Redesigning a minibinder against Bartonella henselae peptide deformylase

The starting design was a 75-residue minibinder that laid the face of a β-sheet against loops and helices near the N-terminus of peptide deformylase from Bartonella henselae. All structures and binding outcomes described here were computed predictions, not laboratory measurements.

Target sequence: MPMRPLVIVPDPILREISKPVEYIDSAVQKLADDMLETMYHAQGVGLAAIQIGIPLRMLVLDVSRNDEQKNPLVIINPEVLWLSDERNIYKEGCLSIPEYFAEVERPKRLCVRYQNREGKQTEIEADDLLATCLQHEIDHLNGRLFIDYLSKIKRDMVIRKFKKRAKEKNTQEAVL

Starting binder: EYVIYLLPIEDYYLAVIYTRDPDADDDSWRMRRFKGRPVAPGLLEVYEVIGGEPVPLDRRMTRAEFEAFAERVAR

Co-folded model of the target and the binder:
């Protein structure tokens, strides 16, 4: 079973700065496959490697809404070349912040240079949902979460909620 | 059931080990992370990362020993 457990807030792993992939070898290919399977099983549209505890600058996406026609992207060592002045708003969620959604405003379009899983450098221009997903996942590589765009009060409430959940879990284990 | 990722990261080697009790009801996985930081040619100082804190194991290993260690932890 290739699905990997997701890292959940407030785990400090999510704040780590991910490092470049130096060699796209068989371990990276296995990681890419496992990330895609994890993303699909969790019914997500994107996943960054740090969300499964691996601090590499690698992310996967599939913004397709057709269950019978998958269109996965594997994006390694992404570099944002430009962001549009035009912005839009999407209601974002995150596999690492389960059952929480909020509206976030981001540039509507961007261009990203990256290596594909074959190691070839390529570029993608994205808009709308794909642009939001790319920015969301690239933020993970820099230790940023979408709740960081919310008011301080809202963000602190979300973090406090998940800290309480984590504490209750550990306390129950200790009693046993 | 277990999965191991063994990865070179800029200035250390990382082992990320997932284990799962197949008899567990909730598909719970445990994750353990170990860093092997080079301290001399061919020699790593090994730490476990627990709650974001590096905890020394007071052990030094070759890379091959570190890989074998990760396998033993996973079993």

On the binder's first two strands, Tyr5, Leu7, Ile9, Leu14 and Val16 covered a hydrophobic target loop comprising Ile54, Pro55 and Leu56. Tyr5 also hydrogen-bonded to target Arg4 and Asp34, and binder Tyr18 to the backbone of target Ile52. Around this patch, binder Val3 touched target Arg4, while Trp29 and Met31 on the third strand met target Pro5 and Ile13, respectively. Salt bridges joined binder Glu10 to target Lys19 and binder Arg33 to target Glu16. Each variant was built on the working design, meaning the best one found up to that point.

1. The change A24S left predicted binding about the same. Neither alanine nor serine at this binder loop position made a lasting contact with the target, so the added hydroxyl had no evident partner there. The starting sequence remained the working design.

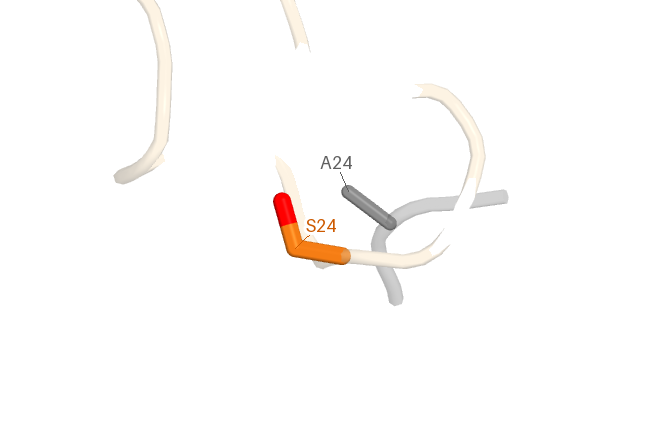
A24S, with no target residue near enough to draw; close-ups show the old side chain in gray, the new one in orange and target residues in blue. Throughout, dashed lines are the polar contacts of just the one model drawn; the description keeps to bonds found in a majority of the models.

2. Combining Y18F and R33Y had a strongly negative predicted effect, and the variant was set aside. It could not be placed reliably on the target, so only the old contacts offered an explanation. Phenylalanine lacks the hydroxyl through which Tyr18 reached the backbone of target Ile52, and tyrosine lacks the charge that paired Arg33 with target Glu16. Either loss might have contributed, but their effects could not be separated.

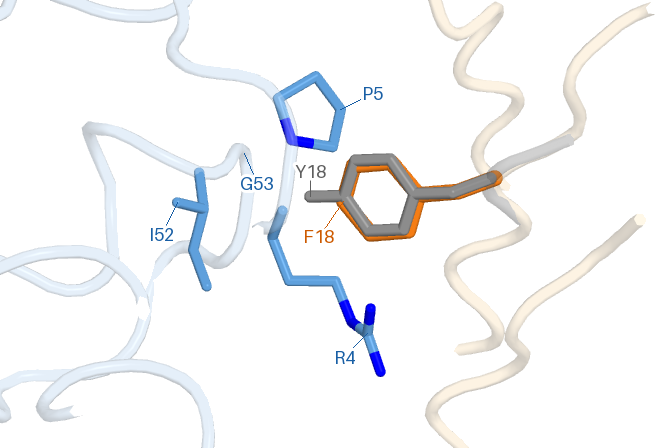
Y18F beside target Arg4, Pro5, Ile52 and Gly53.

3. A variant carrying Y5M, L14F, R20I and M31L was predicted to bind worse and was not kept. Its position on the target was uncertain. Methionine could not reproduce the hydrogen bonds from Tyr5 to target Arg4 and Asp34, a plausible cost. However, the side chains that had met target Pro55 and Ile13, at binder positions 14 and 31, also changed shape. Binder Arg20 had made no persistent contact.

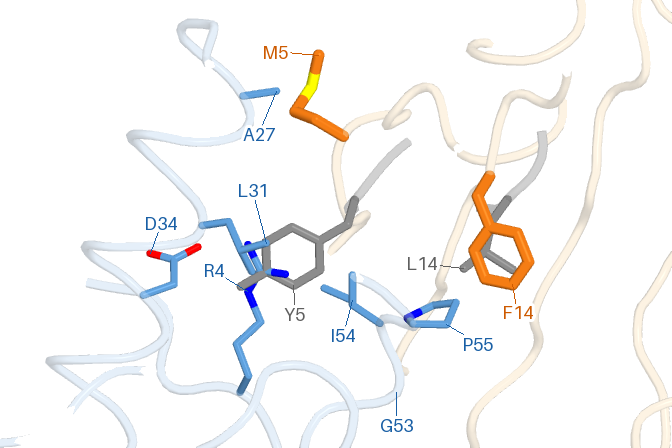
Y5M and L14F among target residues including Arg4, Leu31, Asp34, Ile54 and Pro55.

4. For V3D alone, the predicted effect was positive. Valine on the first strand had simply rested against target Arg4. Aspartate preserved that contact and formed salt bridges with both Arg4 and Lys30, which apparently outweighed repulsion from the target's nearby Asp34. Elsewhere, binder Met31 gained contact with target Gly53. This variant became the working design.

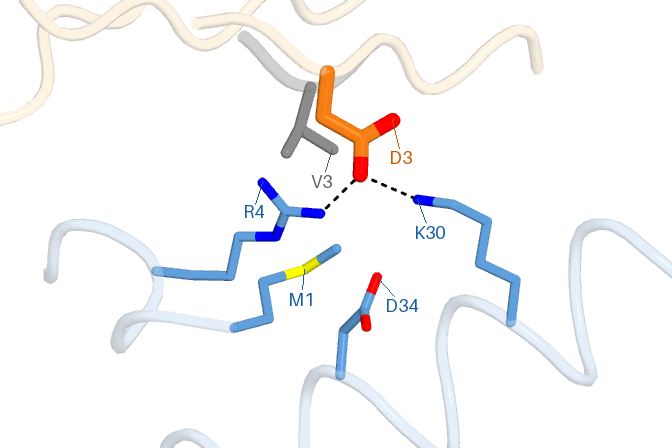
V3D with target Met1, Arg4, Lys30 and Asp34.

5. Together, Y5G, Y12H, Y18F and M31L made predicted binding far worse, and none was retained. No dependable bound arrangement emerged. Glycine removed the ring that had lain against target Leu31, Asp34 and Ile54, along with its hydrogen bonds, and it also tends to destabilize β-strands. That made Y5G a reasonable suspect, although the variant also lost the Tyr18 hydroxyl and altered side chains near target Pro55 and Gly53.

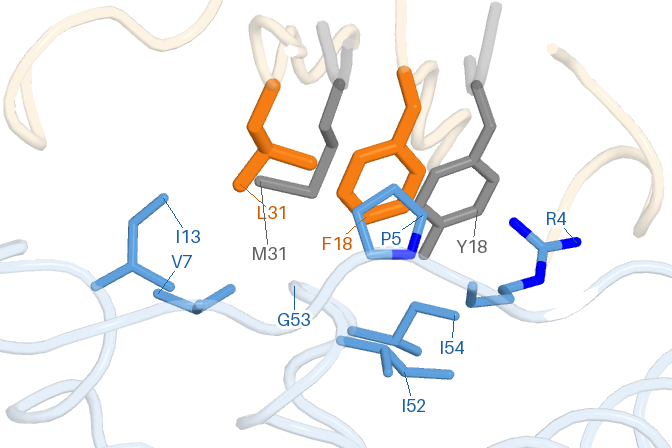
Y18F and M31L near target Pro5, Ile13, Ile52, Gly53 and Ile54.

6. With D3V, E10H, Y18Q and W29Y, the binder was predicted to bind worse, so the working design stood. Val3 gave up the salt bridges to target Arg4 and Lys30, and His10 exchanged the bridge to Lys19 for a hydrogen bond to target Glu22. Gln18 still reached the Ile52 backbone and added a hydrogen bond to Arg4, while Tyr29 touched target Pro5 but no longer Pro2. Hydrogen bonds from binder Tyr5 to Arg4 and from binder Arg33 to the Gly53 backbone also disappeared. The decline may have reflected several of these losses.

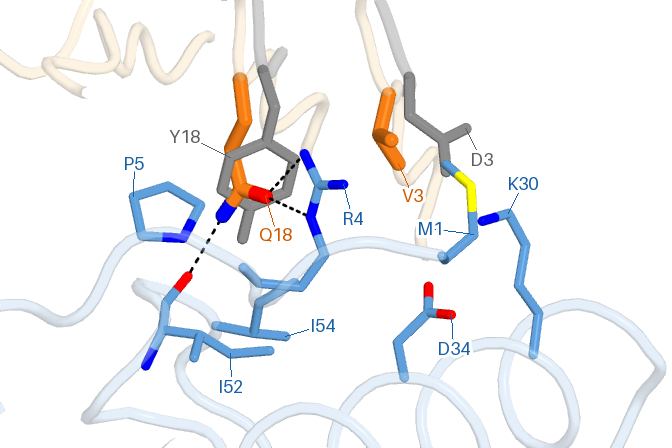
Y18Q and D3V with target Arg4, Pro5, Lys30, Asp34 and Ile52.

7. The loop changes E10A and G51P had a negative predicted effect and were discarded. Alanine lost the contact and salt bridge with target Lys19, while binder position 51 only grazed target Pro12, before and after. The missing charge pair was one possible cause. Another was proline, which restricts the backbone far more than glycine does and might have strained its loop.

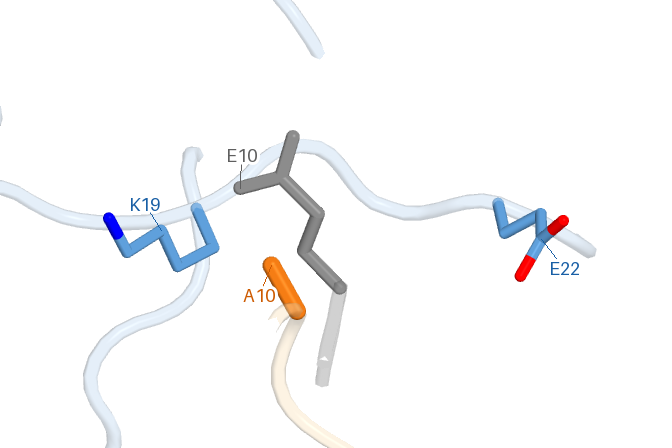
E10A beside target Lys19 and Glu22.

8. Introducing D3N with R33M gave much worse predicted binding, and the working design was unchanged. The complex was too uncertain for new contacts to be assigned. Both changes neutralized side chains that had formed salt bridges: Asp3 with target Arg4 and Lys30, and Arg33 with target Glu16. Removing electrostatic attraction at separate parts of the interface at once probably accounted for the large effect.

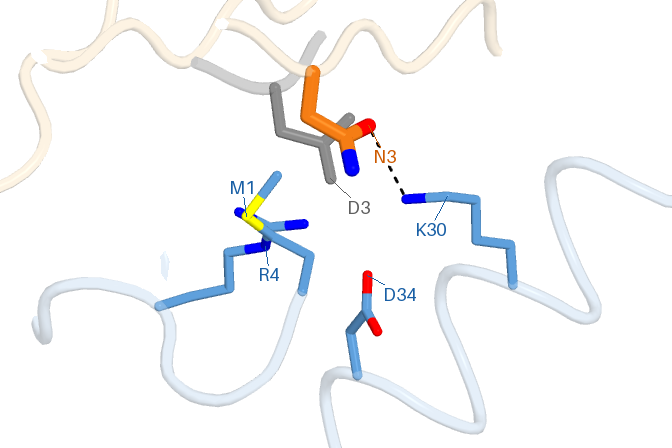
D3N with target Met1, Arg4, Lys30 and Asp34.

9. A24S, now tested in the presence of Asp3, again had an essentially neutral predicted effect and was not adopted. Serine still found no target partner. The hydrogen bond from binder Arg33 to the backbone of target Gly53 was absent, suggesting that this bond by itself mattered little.

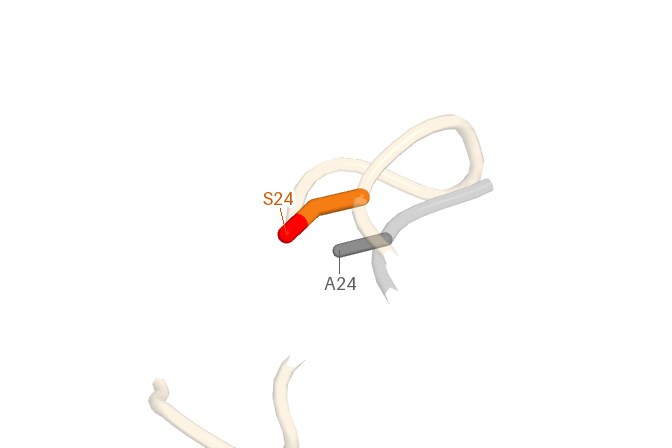
A24S in its binder loop, with no target residue close enough to show.

10. The set D3Q, E10R, R20L and D27E lowered predicted binding and was dropped. Gln3 hydrogen-bonded to target Arg4 but could not form aspartate's salt bridges. Arg10 paired with target Glu22 in place of Lys19, Leu20 lost a marginal contact with target Pro2, and Glu27 stayed out of the interface. Binder Asp26 and Ser28 picked up target Lys169, while Arg33 lost its bond to Gly53. The new polar contacts apparently did not compensate for the old ones.

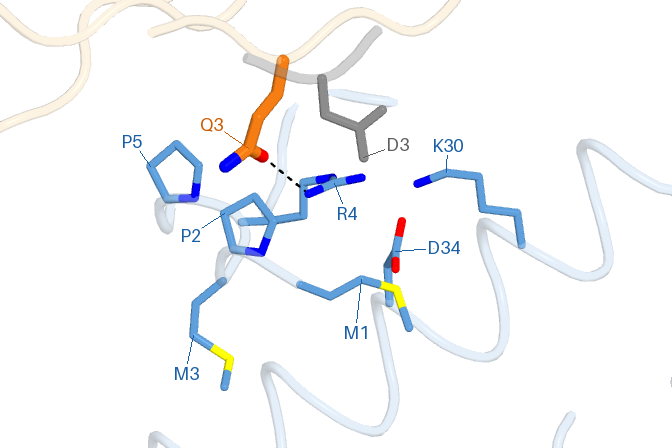
D3Q among target residues including Met1, Arg4, Lys30 and Asp34.

11. The variant with E10G and A24S was predicted to bind better and became the working design. The contacts did not explain this result: Gly10 surrendered the salt bridge and scarcely reached target Lys19, and Ser24 made no lasting contact. Because A24S had been neutral alone, glycine was the likelier contributor, perhaps by relaxing the turn between the first two strands. The Lys19 salt bridge was evidently dispensable, which cast more suspicion on G51P in variant 7.

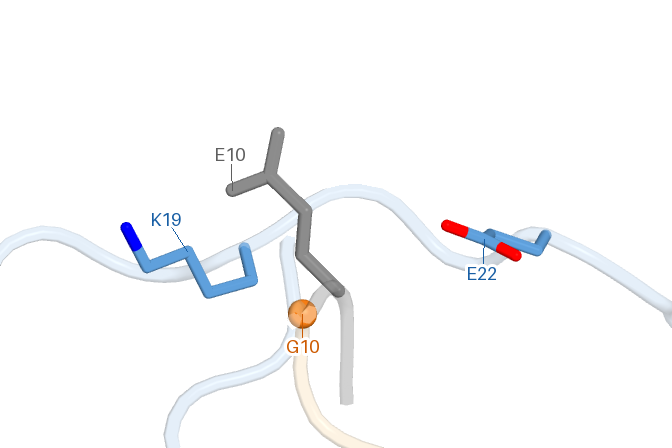
E10G beside target Lys19 and Glu22.

12. When G10W and G51F were made together, the predicted effect was sharply negative, and both glycines were kept. They had only brushed target Lys19 and Pro12, respectively, and the variant had no reliable docking position. Large aromatic groups might have crowded the target or disturbed loop conformations that depended on glycine.

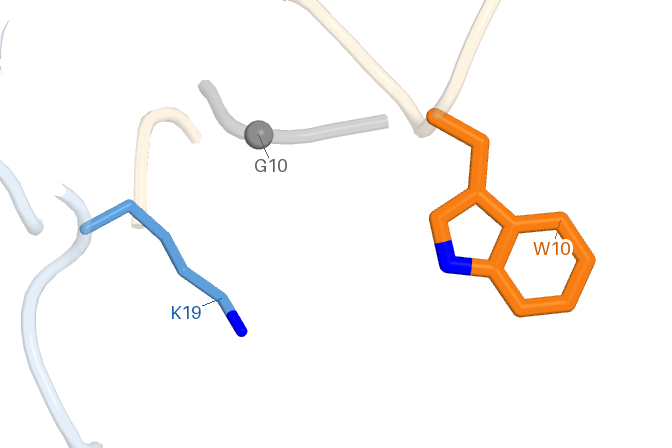
G10W near target Lys19, with the variant superimposed on the earlier design's pose.

13. Predicted binding hardly moved with D3V, Y18F, P54Q and V55I, so the working design stayed. Val3 again lost the salt bridges, and Phe18 replaced the hydrogen bond to target Ile52 with nonpolar contact to that residue. Binder Val16 gained contact with target Ile54, while Tyr5 lost target Lys30 and Met31 lost Gly53. Binder positions 54 and 55, on the fifth strand, lay outside the interface. New packing may have offset the losses. In this setting neither Asp3 nor the Tyr18 hydroxyl was essential, a reason not to blame Y18F alone for variants 2 and 5.

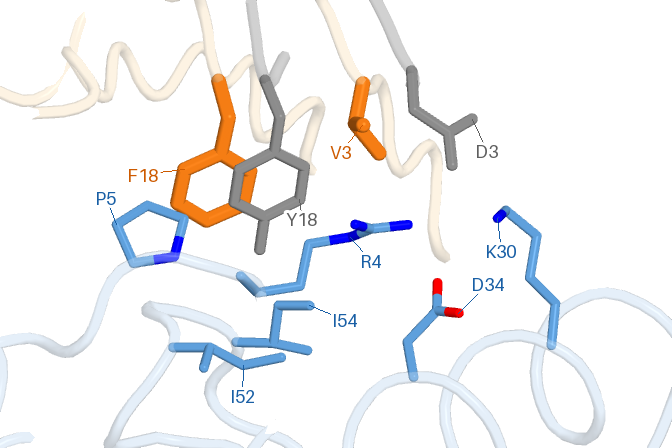
Y18F and D3V with target Arg4, Pro5, Lys30, Asp34, Ile52 and Ile54.

14. The combination of L6V, T19S, D25S and W29Y had a large positive predicted effect and became the working design. Trp29 had lain against target Pro2 and Pro5, whereas the smaller Tyr29 met Met1. Binder Tyr18 also gained contact with Met1, and binder Glu1 hydrogen-bonded to its backbone, while Val16 met target Ile54. Closer engagement of the target's N-terminus was a plausible explanation. W29Y could not take sole credit, since it had also appeared in variant 6, and the other changes might have adjusted the fold without touching the target.

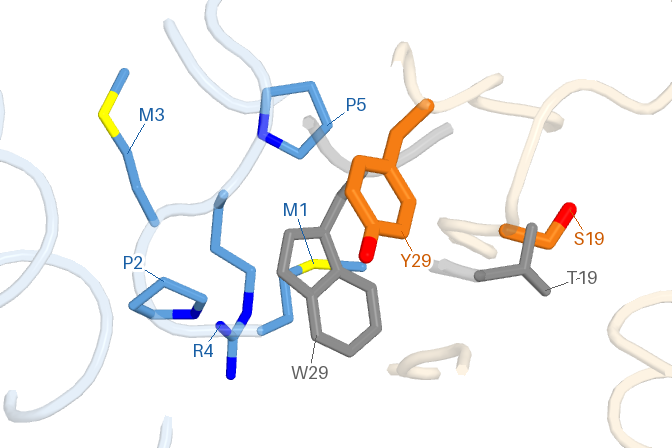
W29Y and T19S with the target segment from Met1 to Pro5.

15. V55I on its own made no appreciable difference to predicted binding and was not carried forward. Both side chains are β-branched and suit a strand, and neither maintained contact with the target.

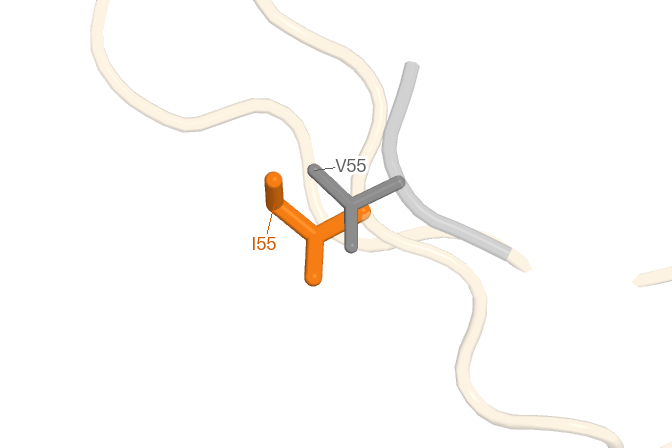
V55I on the binder's fifth strand, with no target residue within drawing distance.

The best design was variant 14, which carried V3D, L6V, E10G, T19S, A24S, D25S and W29Y. It was predicted to bind far better than the starting design, and its interface was modelled with confidence.

Final binder: EYDIYVLPIGDYYLAVIYSRDPDSSDDSYRMRRFKGRPVAPGLLEVYEVIGGEPVPLDRRMTRAEFEAFAERVAR

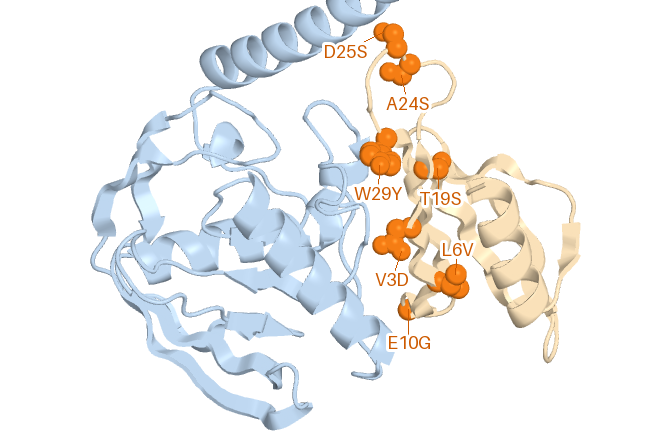
The final complex, with the target in pale blue, the binder in pale orange and side chains that differ from the start as orange spheres.

Overall, the predictions favored a sheet that covered target Ile54, Pro55 and Leu56 with aliphatic side chains at binder positions 7, 9, 14 and 16, although these were never tested singly. Tyrosine suited position 5, where it combined packing with hydrogen bonds to target Arg4 and Asp34. Aromatic rings at 18 and 29, together with Glu1, engaged the target's N-terminal segment, and Met31 lay against target Gly53. The preferred charges were aspartate at 3, facing target Arg4 and Lys30, and arginine at 33, facing target Glu16; only the aspartate's benefit was isolated. Glycine was favored at loop positions 10 and 51, with no need for a salt bridge to target Lys19. The changes to avoid, judged from variants that altered several residues at once, were replacing Tyr5 or Arg33, putting bulky aromatics at 10 and 51, and putting proline at 51.